A phenylalanine on the surface of a helix, one of two side by side, gives this site its character: a broad, flat, greasy ring of the kind most proteins bury. It belongs to a nucleotidyltransferase domain-containing protein from a Planctomycetota bacterium. Around it lie other nonpolar side chains, and not far off are several acidic ones.

Target sequence: MPLGLAIDQQRLADLCRRYHVQKLELFGSRAKGTERPDSDVDLLVTFESGYTPGLEFFGMADEFAVLFGHPVDLFTRTSVEHLPNRYKRESILSATQPIYVAA

The ring is F58, next to F57 in the helix. L55, E56, G59 and D62 are close by; D73 and F75 lie on a strand, D40 in a loop, and S79, V80 and H82 on a second helix that runs into a loop at L83. The binder is a 76-residue minibinder made mainly of two long helices.

Starting binder: NEYIEQLIKYLRRFGEKFARRLERIIERLKEGEDVDGVIEDFEDFVEDFRDNFYLRARIFRDALKKLAREIRAQLQ

In silico complex, binder last:
């Protein structure tokens, strides 16, 4: 559980199940412990095998933002893994904290 | 369509972040800050913005592919 975020775990799990999320990870300043109180919540999502989100992906960030009480930047882990900028890719992926994993 | 509106909102938020940073860069130049330092900061920002746009472009592409498949299925 990341420090500084108060979240309803049941609502988080319900939301993740509705959107077929296999894993949700925190990254950025909040994962590193360098955040300001008003920092965005940066999330990496991994979807269940065989699921590809459609346009509903763009509404997910708003629903997570309601849950966290902060603006959310939502990215897929796959998109980050294909980022050509190696430094940025490694910086993101080396400092993640799982906050939801499907059973 | 609600999801299209959310997509447009998402892209506008991204573009507004770029515009606000550019305004701040311009103000720093007007305030007489060291030109070389301000330009270096702007170049770093542009590089970061490009990478963040790339990440979003992949997600957008995948969502459009799924939408196209759904539209084709409805026309049968």
């Amino acid at each position: 559980m990341p420090l500084g975020l108060a979240i309803d775990q049941q609502r988080l799990a319900d939301l993740c199940r509705r959107y077929h999320v296999q894993k949700l990870e925190l990254f950025g300043s909040r994962a590193k412990g360098t955040e300001r109180p008003d920092s965005d919540v940066d999330l990496l999502v991994t979807f269940e095998s065989g699921y590809t989100p459609g346009l509903e992906f763009f509404g997910m960030a708003d629903e997570f933002a309601v849950l966290f009480g902060h603006p959310v930047d939502l990215f897929t882990r796959t998109s980050v893994e294909h980022l050509p900028n190696r430094y940025k890719r490694e910086s993101i992926l080396s400092a993640t904290q799982p906050i939801y994993v499907a059973a | 369509n609600e999801y299209i509106e959310q997509l447009i909102k998402y892209l506008r938020r991204f573009g507004e972040k770029f515009a606000r940073r550019l305004e701040r860069i311009i103000e720093r130049l007007k305030e007489g800050e060291d030109v070389d330092g301000v330009i270096e900061d702007f170049e770093d920002f542009v590089e970061d913005f490009r990478d963040n746009f790339y990440l979003r472009a992949r997600i957008f592409r995948d969502a459009l592919k799924k939408l196209a498949r759904e539209i084709r299925a409805q026309l049968q």

The structures and binding effects below are all computed: presumably sensible guesses from a prediction model, not laboratory results. The starting binder has no reliable predicted placement on the target, so its contacts are unknown. It serves as the first parent, and a variant replaces the parent only when it ranks higher.

## D51→E with L67→A

Both positions are on helix 2 of the binder. The first replacement lengthens an acidic side chain by one carbon; the second cuts a leucine down to a methyl group. How does the pair compare with the parent?

It ranks lower, so the parent stays. Neither the parent nor the variant is placed reliably, so no contact can account for the drop. The two changes also arrive together, and the loss can't be assigned to either.

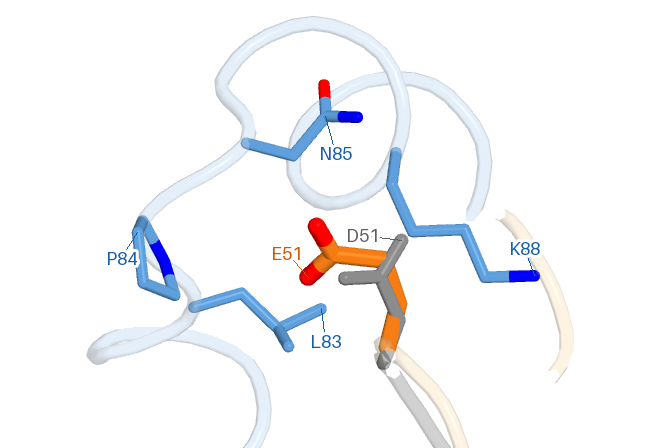
D51→E in the binder, with L83, P84, N85 and K88 of the target; the old side chain is gray, the new one orange and the target's residues blue. In every panel, a dashed line is a polar contact in that particular model; only those that persist from model to model count as bonds in the text.

## Y3→L

Near the start of helix 1, a tyrosine becomes a leucine, giving up its ring and hydroxyl but staying largely nonpolar. Does the prediction respond?

Computed binding is essentially unchanged, and the parent is kept. With the binder still not dependably docked, this says little about what the site wants from position 3.

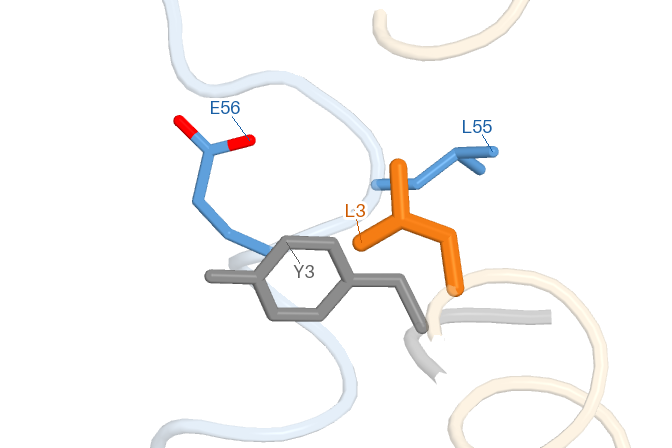
Y3→L in the binder, with L55 and E56 of the target.

## L7→F with K17→L

Two replacements on helix 1 make the binder greasier: a leucine becomes a larger aromatic, and a lysine loses its positive charge. What becomes of predicted binding?

It stays level with the parent, which is not replaced. Again there is no trustworthy placement before or after. Opposing effects could be hidden in the pair, but nothing here shows them.

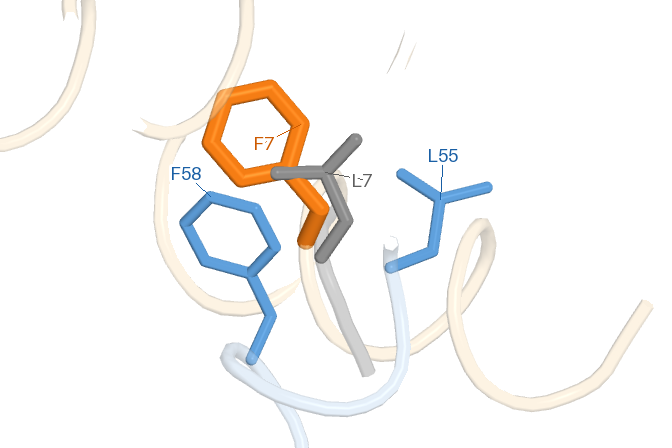
L7→F in the binder, with L55 and F58 of the target.

## L55→Q with R58→K

Now two positions one helical turn apart on helix 2. The first replacement swaps a nonpolar side chain for a polar amide of similar length; the second keeps a positive charge but changes its shape. Is the variant better or worse?

Predicted binding is weaker, and the parent remains. The contacts are still unknown, so the pair leaves open which replacement matters, or whether both do.

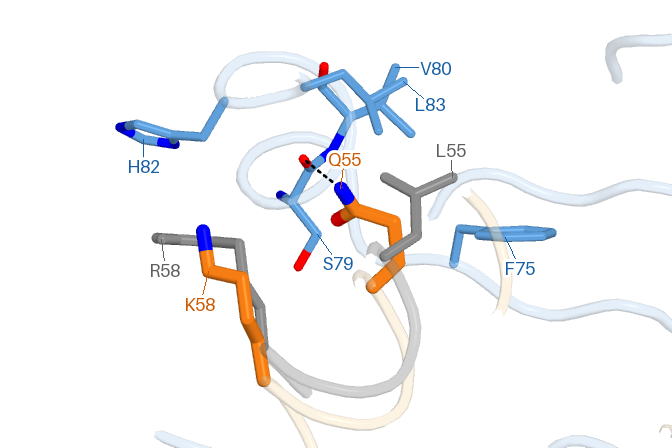
L55→Q and R58→K in the binder, with F75, S79, V80, H82 and L83 of the target.

## Q6→N with K9→F

On helix 1, a glutamine is shortened by one carbon and a lysine becomes a phenylalanine. Does trading a charge for a ring at position 9 show up in the ranking?

No difference stands out: the variant is predicted to bind about as tightly as the parent, which carries on. With no dependable pose, the contacts can't explain why.

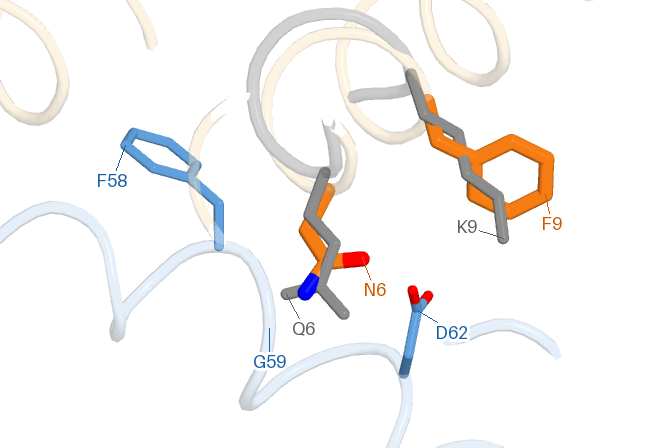
Q6→N and K9→F in the binder, with F58, G59 and D62 of the target.

## R58→F

Position 58 on helix 2 comes up again, this time alone. A long, charged arginine becomes a flat, nonpolar phenylalanine. What does that do?

Computed binding goes up by a large margin, and the variant becomes the new parent. The binder now has a reliable predicted placement, with its F58 resting against T78, S79 and H82 of the target. The old arginine's contacts are unknown, but a nonpolar ring probably suits this surface better than a charged chain. Since this is the only replacement, the gain belongs to it.

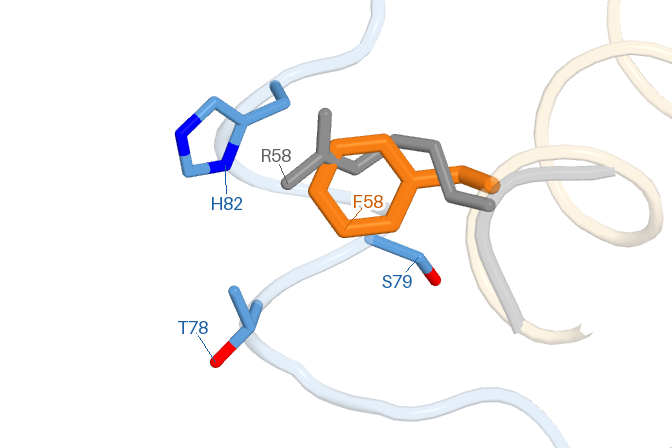
R58→F in the binder, with T78, S79 and H82 of the target.

## R13→G

With a pose to read, consider helix 1. In the parent, R13 makes only slight contact with the target's P71 and V72. What happens when its whole side chain is removed?

The variant ranks about level, and the parent stays. G13 has no lasting contact with the target, while the binder's D51 gains one with the target's K88. The arginine's touch was marginal, so there was probably little to lose.

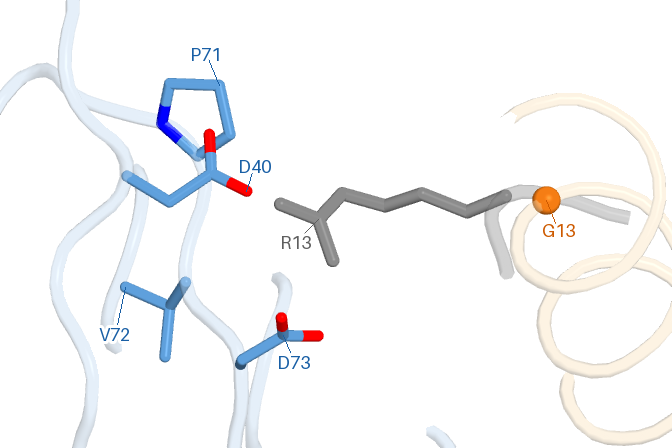
R13→G in the binder, with D40, P71, V72 and D73 of the target.

## R50→F with R56→L

Two arginines on helix 2 become nonpolar. Can the binder give up both charges?

By the prediction, yes: binding is about as strong as before, though no stronger, so the parent holds. R50 only grazed N85, and F50 has no steady contact. R56 had a salt bridge with D73 and lay against F75; L56 rests on the target's F58 instead. The binder's K17 also loses its salt bridge with D40. New nonpolar contact may roughly offset the lost charge pairing.

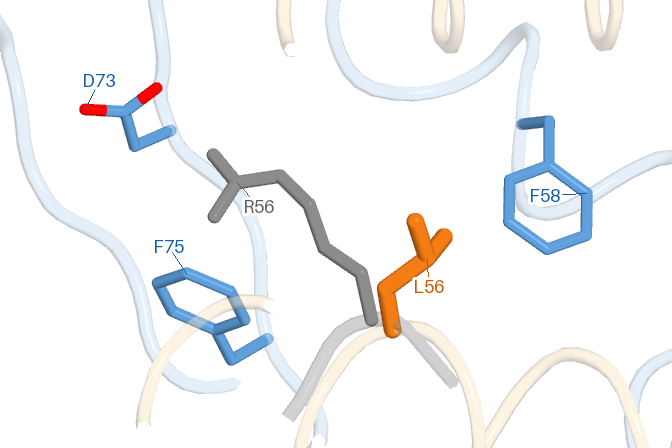
R56→L in the binder, with F58, D73 and F75 of the target.

## R13→D with K17→I

Here two positive charges on helix 1 go at once, one becoming negative and the other a branched nonpolar side chain. How does the site take it?

The variant is predicted to bind more weakly, and the parent is retained. K17 loses salt bridges with D40 and D73, and D13 has no steady contact. Elsewhere, the binder's K9 loses its salt bridge with D62, and Q6 its contact with G59. Removing positive charge near acidic residues is a likely reason, although the pair doesn't show which replacement costs more.

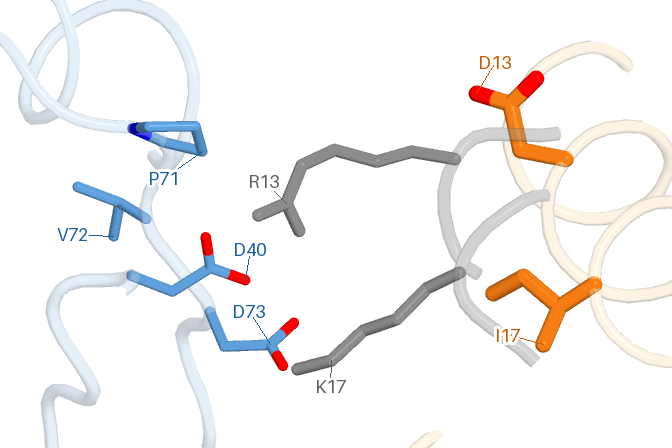
R13→D and K17→I in the binder, with D40, P71, V72 and D73 of the target.

## L7→M with F60→Y

In the parent, L7 on helix 1 and F60 on helix 2 both lie against the target's F58. One becomes a more flexible methionine; the other gains a hydroxyl. Do such modest changes matter?

Together they do: the variant ranks far lower, and the parent stays. The reliable placement disappears, so there are no new contacts to compare. The added hydroxyl may fit poorly in a nonpolar contact, but this pair can't separate its effect from that of the methionine.

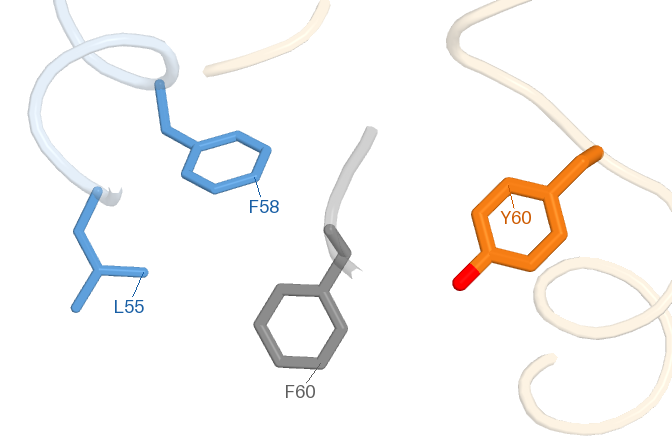
F60→Y in the binder, the variant laid onto the earlier design's pose, with L55 and F58 of the target.

## R13→H

Position 13 returns, now with a histidine in place of the arginine. Can a shorter, ring-shaped polar side chain do the job?

Predicted binding barely moves, and the parent is kept. H13 forms hydrogen bonds with D40 and D73 where the arginine only brushed P71 and V72. The binder's Q6 now touches the target's F58, and Y10 hydrogen-bonds to the backbone of L74. These extra contacts bring no visible gain, and the model gives no clear reason.

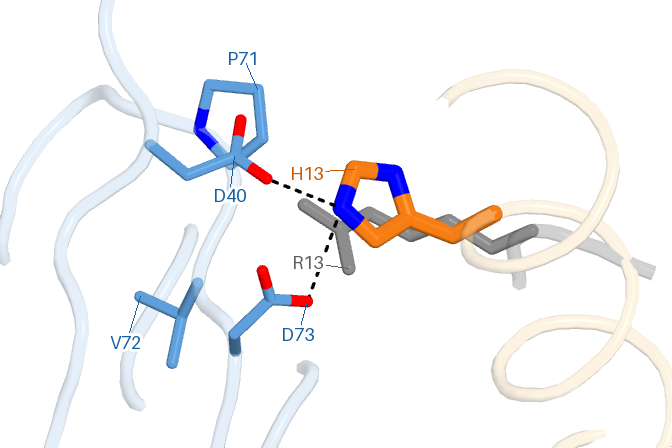
R13→H in the binder, with D40, P71, V72 and D73 of the target.

## N52→S with L55→A

Both of these helix 2 side chains get smaller. In the parent, N52 lightly touches F75 and K88, while the binder's L55 fits against F75, S79, V80 and L83. What does the trimming do?

Computed binding goes down sharply, and the parent remains. S52 rests on F75, but A55 keeps only F75 and S79, losing V80 and L83. The binder's Y54 also loses its hold on H82. The smaller side chain at 55 probably fills less of the nonpolar surface, though the serine came along and can't be cleared.

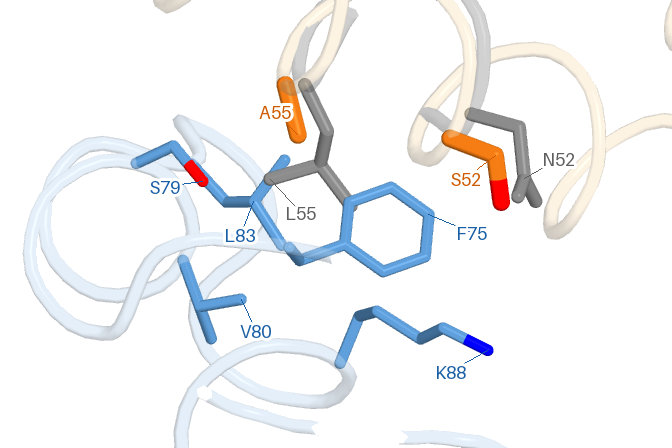
L55→A and N52→S in the binder, with F75, S79, V80, L83 and K88 of the target.

## Q6→S with L7→M

These neighbors on helix 1 face the target's helix around F58 and G59. A glutamine becomes a small serine, and a leucine becomes a methionine. Where does the pair rank?

Higher than the parent, so both replacements are carried forward. S6 touches the target's F58 and hydrogen-bonds to D62, where Q6 had rested on G59; M7 keeps the contact with F58. The binder's Y3 now reaches G59, and its L67 meets the target's L55. The new polar link to acidic D62 may help, but the pair shares the credit.

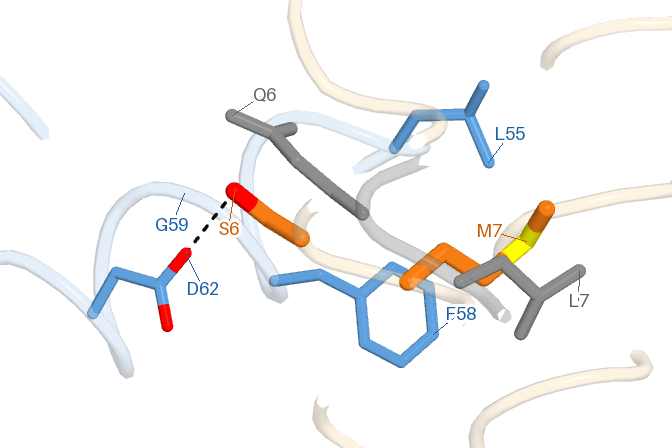
Q6→S and L7→M in the binder, with L55, F58, G59 and D62 of the target.

## Y10→F with F58→K

One replacement removes a hydroxyl from helix 1; the other puts a positive charge on helix 2 in place of the ring at 58. Does the binder tolerate both?

It is predicted to bind far more weakly, and the parent stays. K58 has no steady contact, so T78, S79 and H82 lose their partner. F10 still rests on the target's F58 but loses F57 and the hydrogen bond to the backbone of L74. Losing the nonpolar ring at 58 is a plausible main cause, in keeping with the earlier gain there, but the pair doesn't prove it.

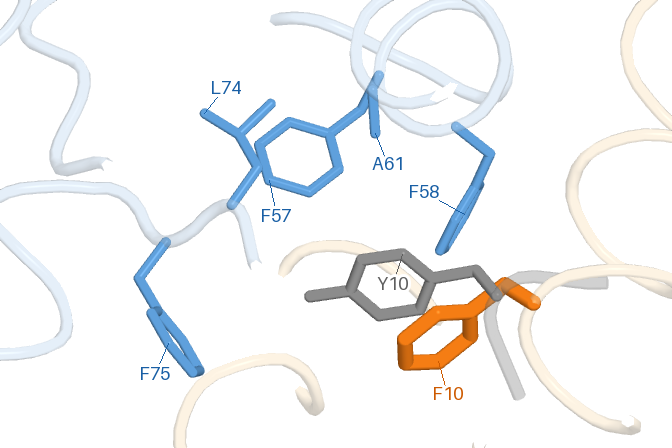
Y10→F in the binder, with F57, F58, A61, L74 and F75 of the target.

## K66→R

Late in helix 2, K66 hydrogen-bonds to the backbone of T52, pairs with the acidic E56 and lies against T52, P53 and G54. Would arginine, also positively charged, serve as well?

Not according to the model: the variant ranks lower, and the parent holds. Yet R66 keeps the hydrogen bond, the salt bridge and the contacts with P53 and G54, giving up only its packing against T52. The binder's I59 also loses touch with S79. Arginine's bulkier head may fit less well, but the contacts explain the drop only in part.

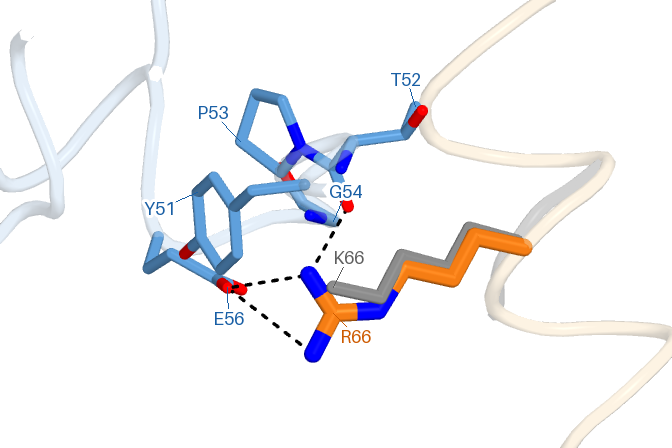
K66→R in the binder, with Y51, T52, P53, G54 and E56 of the target.

## N52→E with L67→Y

Two helix 2 positions change: a neutral amide becomes an acid, and a leucine becomes a large aromatic. Is the combination an improvement?

Yes, predicted binding is stronger, and both replacements join the parent. E52 rests on F75 but sits close to D73, an unfavorable meeting of like charges. Y67 keeps its predecessor's contact with the target's L55, which the binder's M7 now touches too, while K17 loses its salt bridge with D40. The larger ring at 67 may offer more nonpolar surface, but the contacts don't settle which replacement helps.

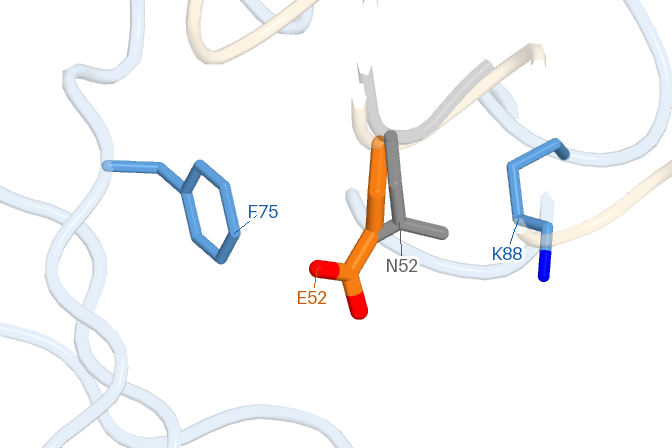
N52→E in the binder, with F75 and K88 of the target.

## L55→M

The binder's L55 still sits among F75, S79, V80 and L83. Methionine is also nonpolar, but longer and more flexible. Is it an equal substitute?

No: computed binding goes down, and the parent is kept. M55 holds all four contacts and even adds I92, so counting neighbors would mislead here. The binder's M7 loses its contact with the target's L55. A looser fit from the flexible chain is possible, but the contacts don't demonstrate it.

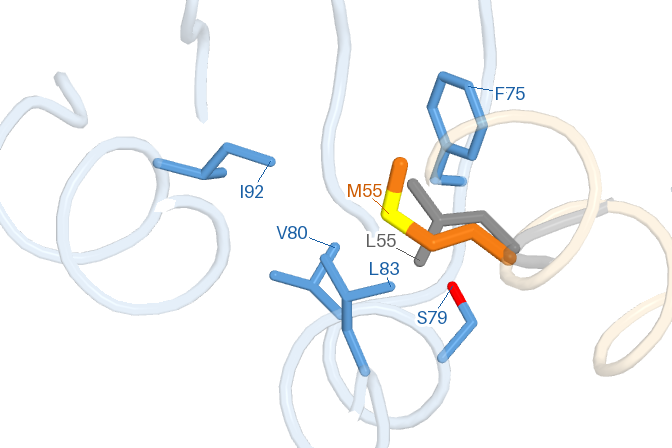
L55→M in the binder, with F75, S79, V80, L83 and I92 of the target.

## L55→Q

The same leucine now becomes a glutamine, with nothing else altered. What does a polar amide do among those neighbors?

The variant ranks far lower, and the parent remains. The reliable placement is lost altogether, so the glutamine's own contacts can't be read. A polar group is probably a poor match for nonpolar F75, V80 and L83, and this time no second replacement clouds the result.

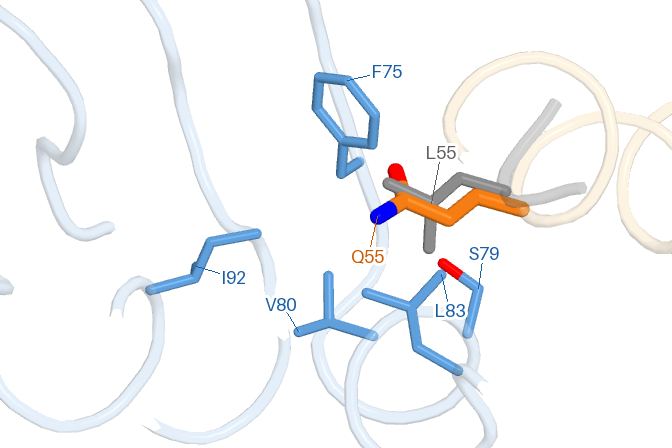
L55→Q in the binder, with F75, S79, V80, L83 and I92 of the target.

## I59→M with L64→H

In the parent, the binder's I59 lies against F57, F58, F75 and S79, and L64 just reaches the target's L55. One becomes a flexible methionine, the other a polar histidine. How does the pair fare?

It is predicted to bind far more weakly, and the parent stands. M59 keeps F57 and F75 and picks up T76, but loses F58 and S79; H64 has no steady contact. On helix 1, Y10 loses F57 and R13 its salt bridge with D40. The poorer nonpolar contact at 59 may contribute, though the pair leaves the shares unknown.

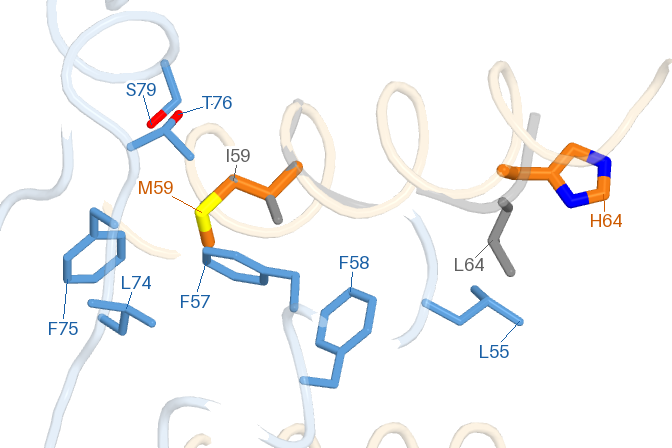
I59→M and L64→H in the binder, with L55, F57, F58, L74, F75, T76 and S79 of the target.

## The best design and what the site wants

The parent that survives every step carries R58→F, Q6→S, L7→M, N52→E and L67→Y, and ranks far above the starting binder.

Final binder: NEYIESMIKYLRRFGEKFARRLERIIERLKEGEDVDGVIEDFEDFVEDFRDEFYLRAFIFRDALKKYAREIRAQLQ

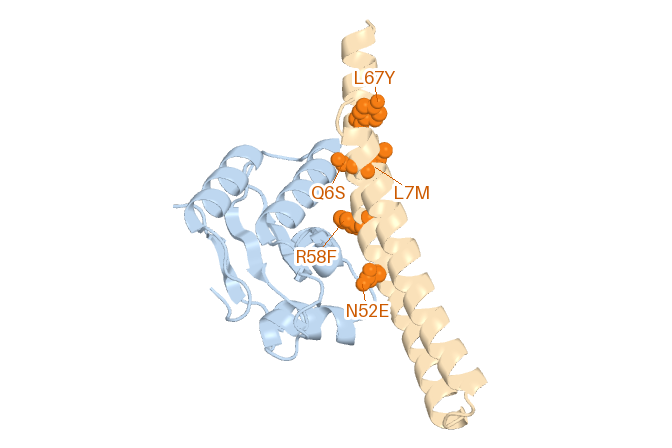
The whole final complex, with the target in pale blue, the binder in pale orange and the side chains that differ from the start as orange spheres.

The predictions favor a nonpolar core on the binder's helix 2. Position 58 wants an aromatic ring against T78, S79 and H82: phenylalanine alone brings a large gain over arginine, and a pair that puts lysine there falls far back. Position 55 wants leucine against F75, S79, V80 and L83. Methionine is worse and glutamine much worse, each on its own; alanine also does badly, though in a pair.

Around the target's F57 and F58, the favored side chains are mostly nonpolar: I59 and F60 from helix 2, M7 and Y10 from helix 1. The evidence at 59, 60 and 10 comes only from pairs, so it is suggestive. M7 appears in one pair that fails and one that succeeds, so methionine there is not harmful in every setting.

The acidic residues call for positive or hydrogen-bonding partners at the edges. In the final model, K9 pairs with D62, S6 hydrogen-bonds to it, and R13, K17 and R56 pair with D73. No single one of these looks decisive. Position 13 accepts glycine or histidine with little change, and losing R56 together with R50 is tolerated, but replacing R13 and K17 together with aspartate and isoleucine is costly. K66, near T52 and G54, is better left as lysine than changed to arginine.

What to avoid, then, is polarity or lost bulk at 55, charge at 58, and stripping positive charge from helix 1 where it faces D40 and D73. E52 and Y67 are worth keeping as a pair, since their separate effects are unknown. A count of contacts is also a poor guide by itself: methionine at 55 gains a neighbor and still ranks lower.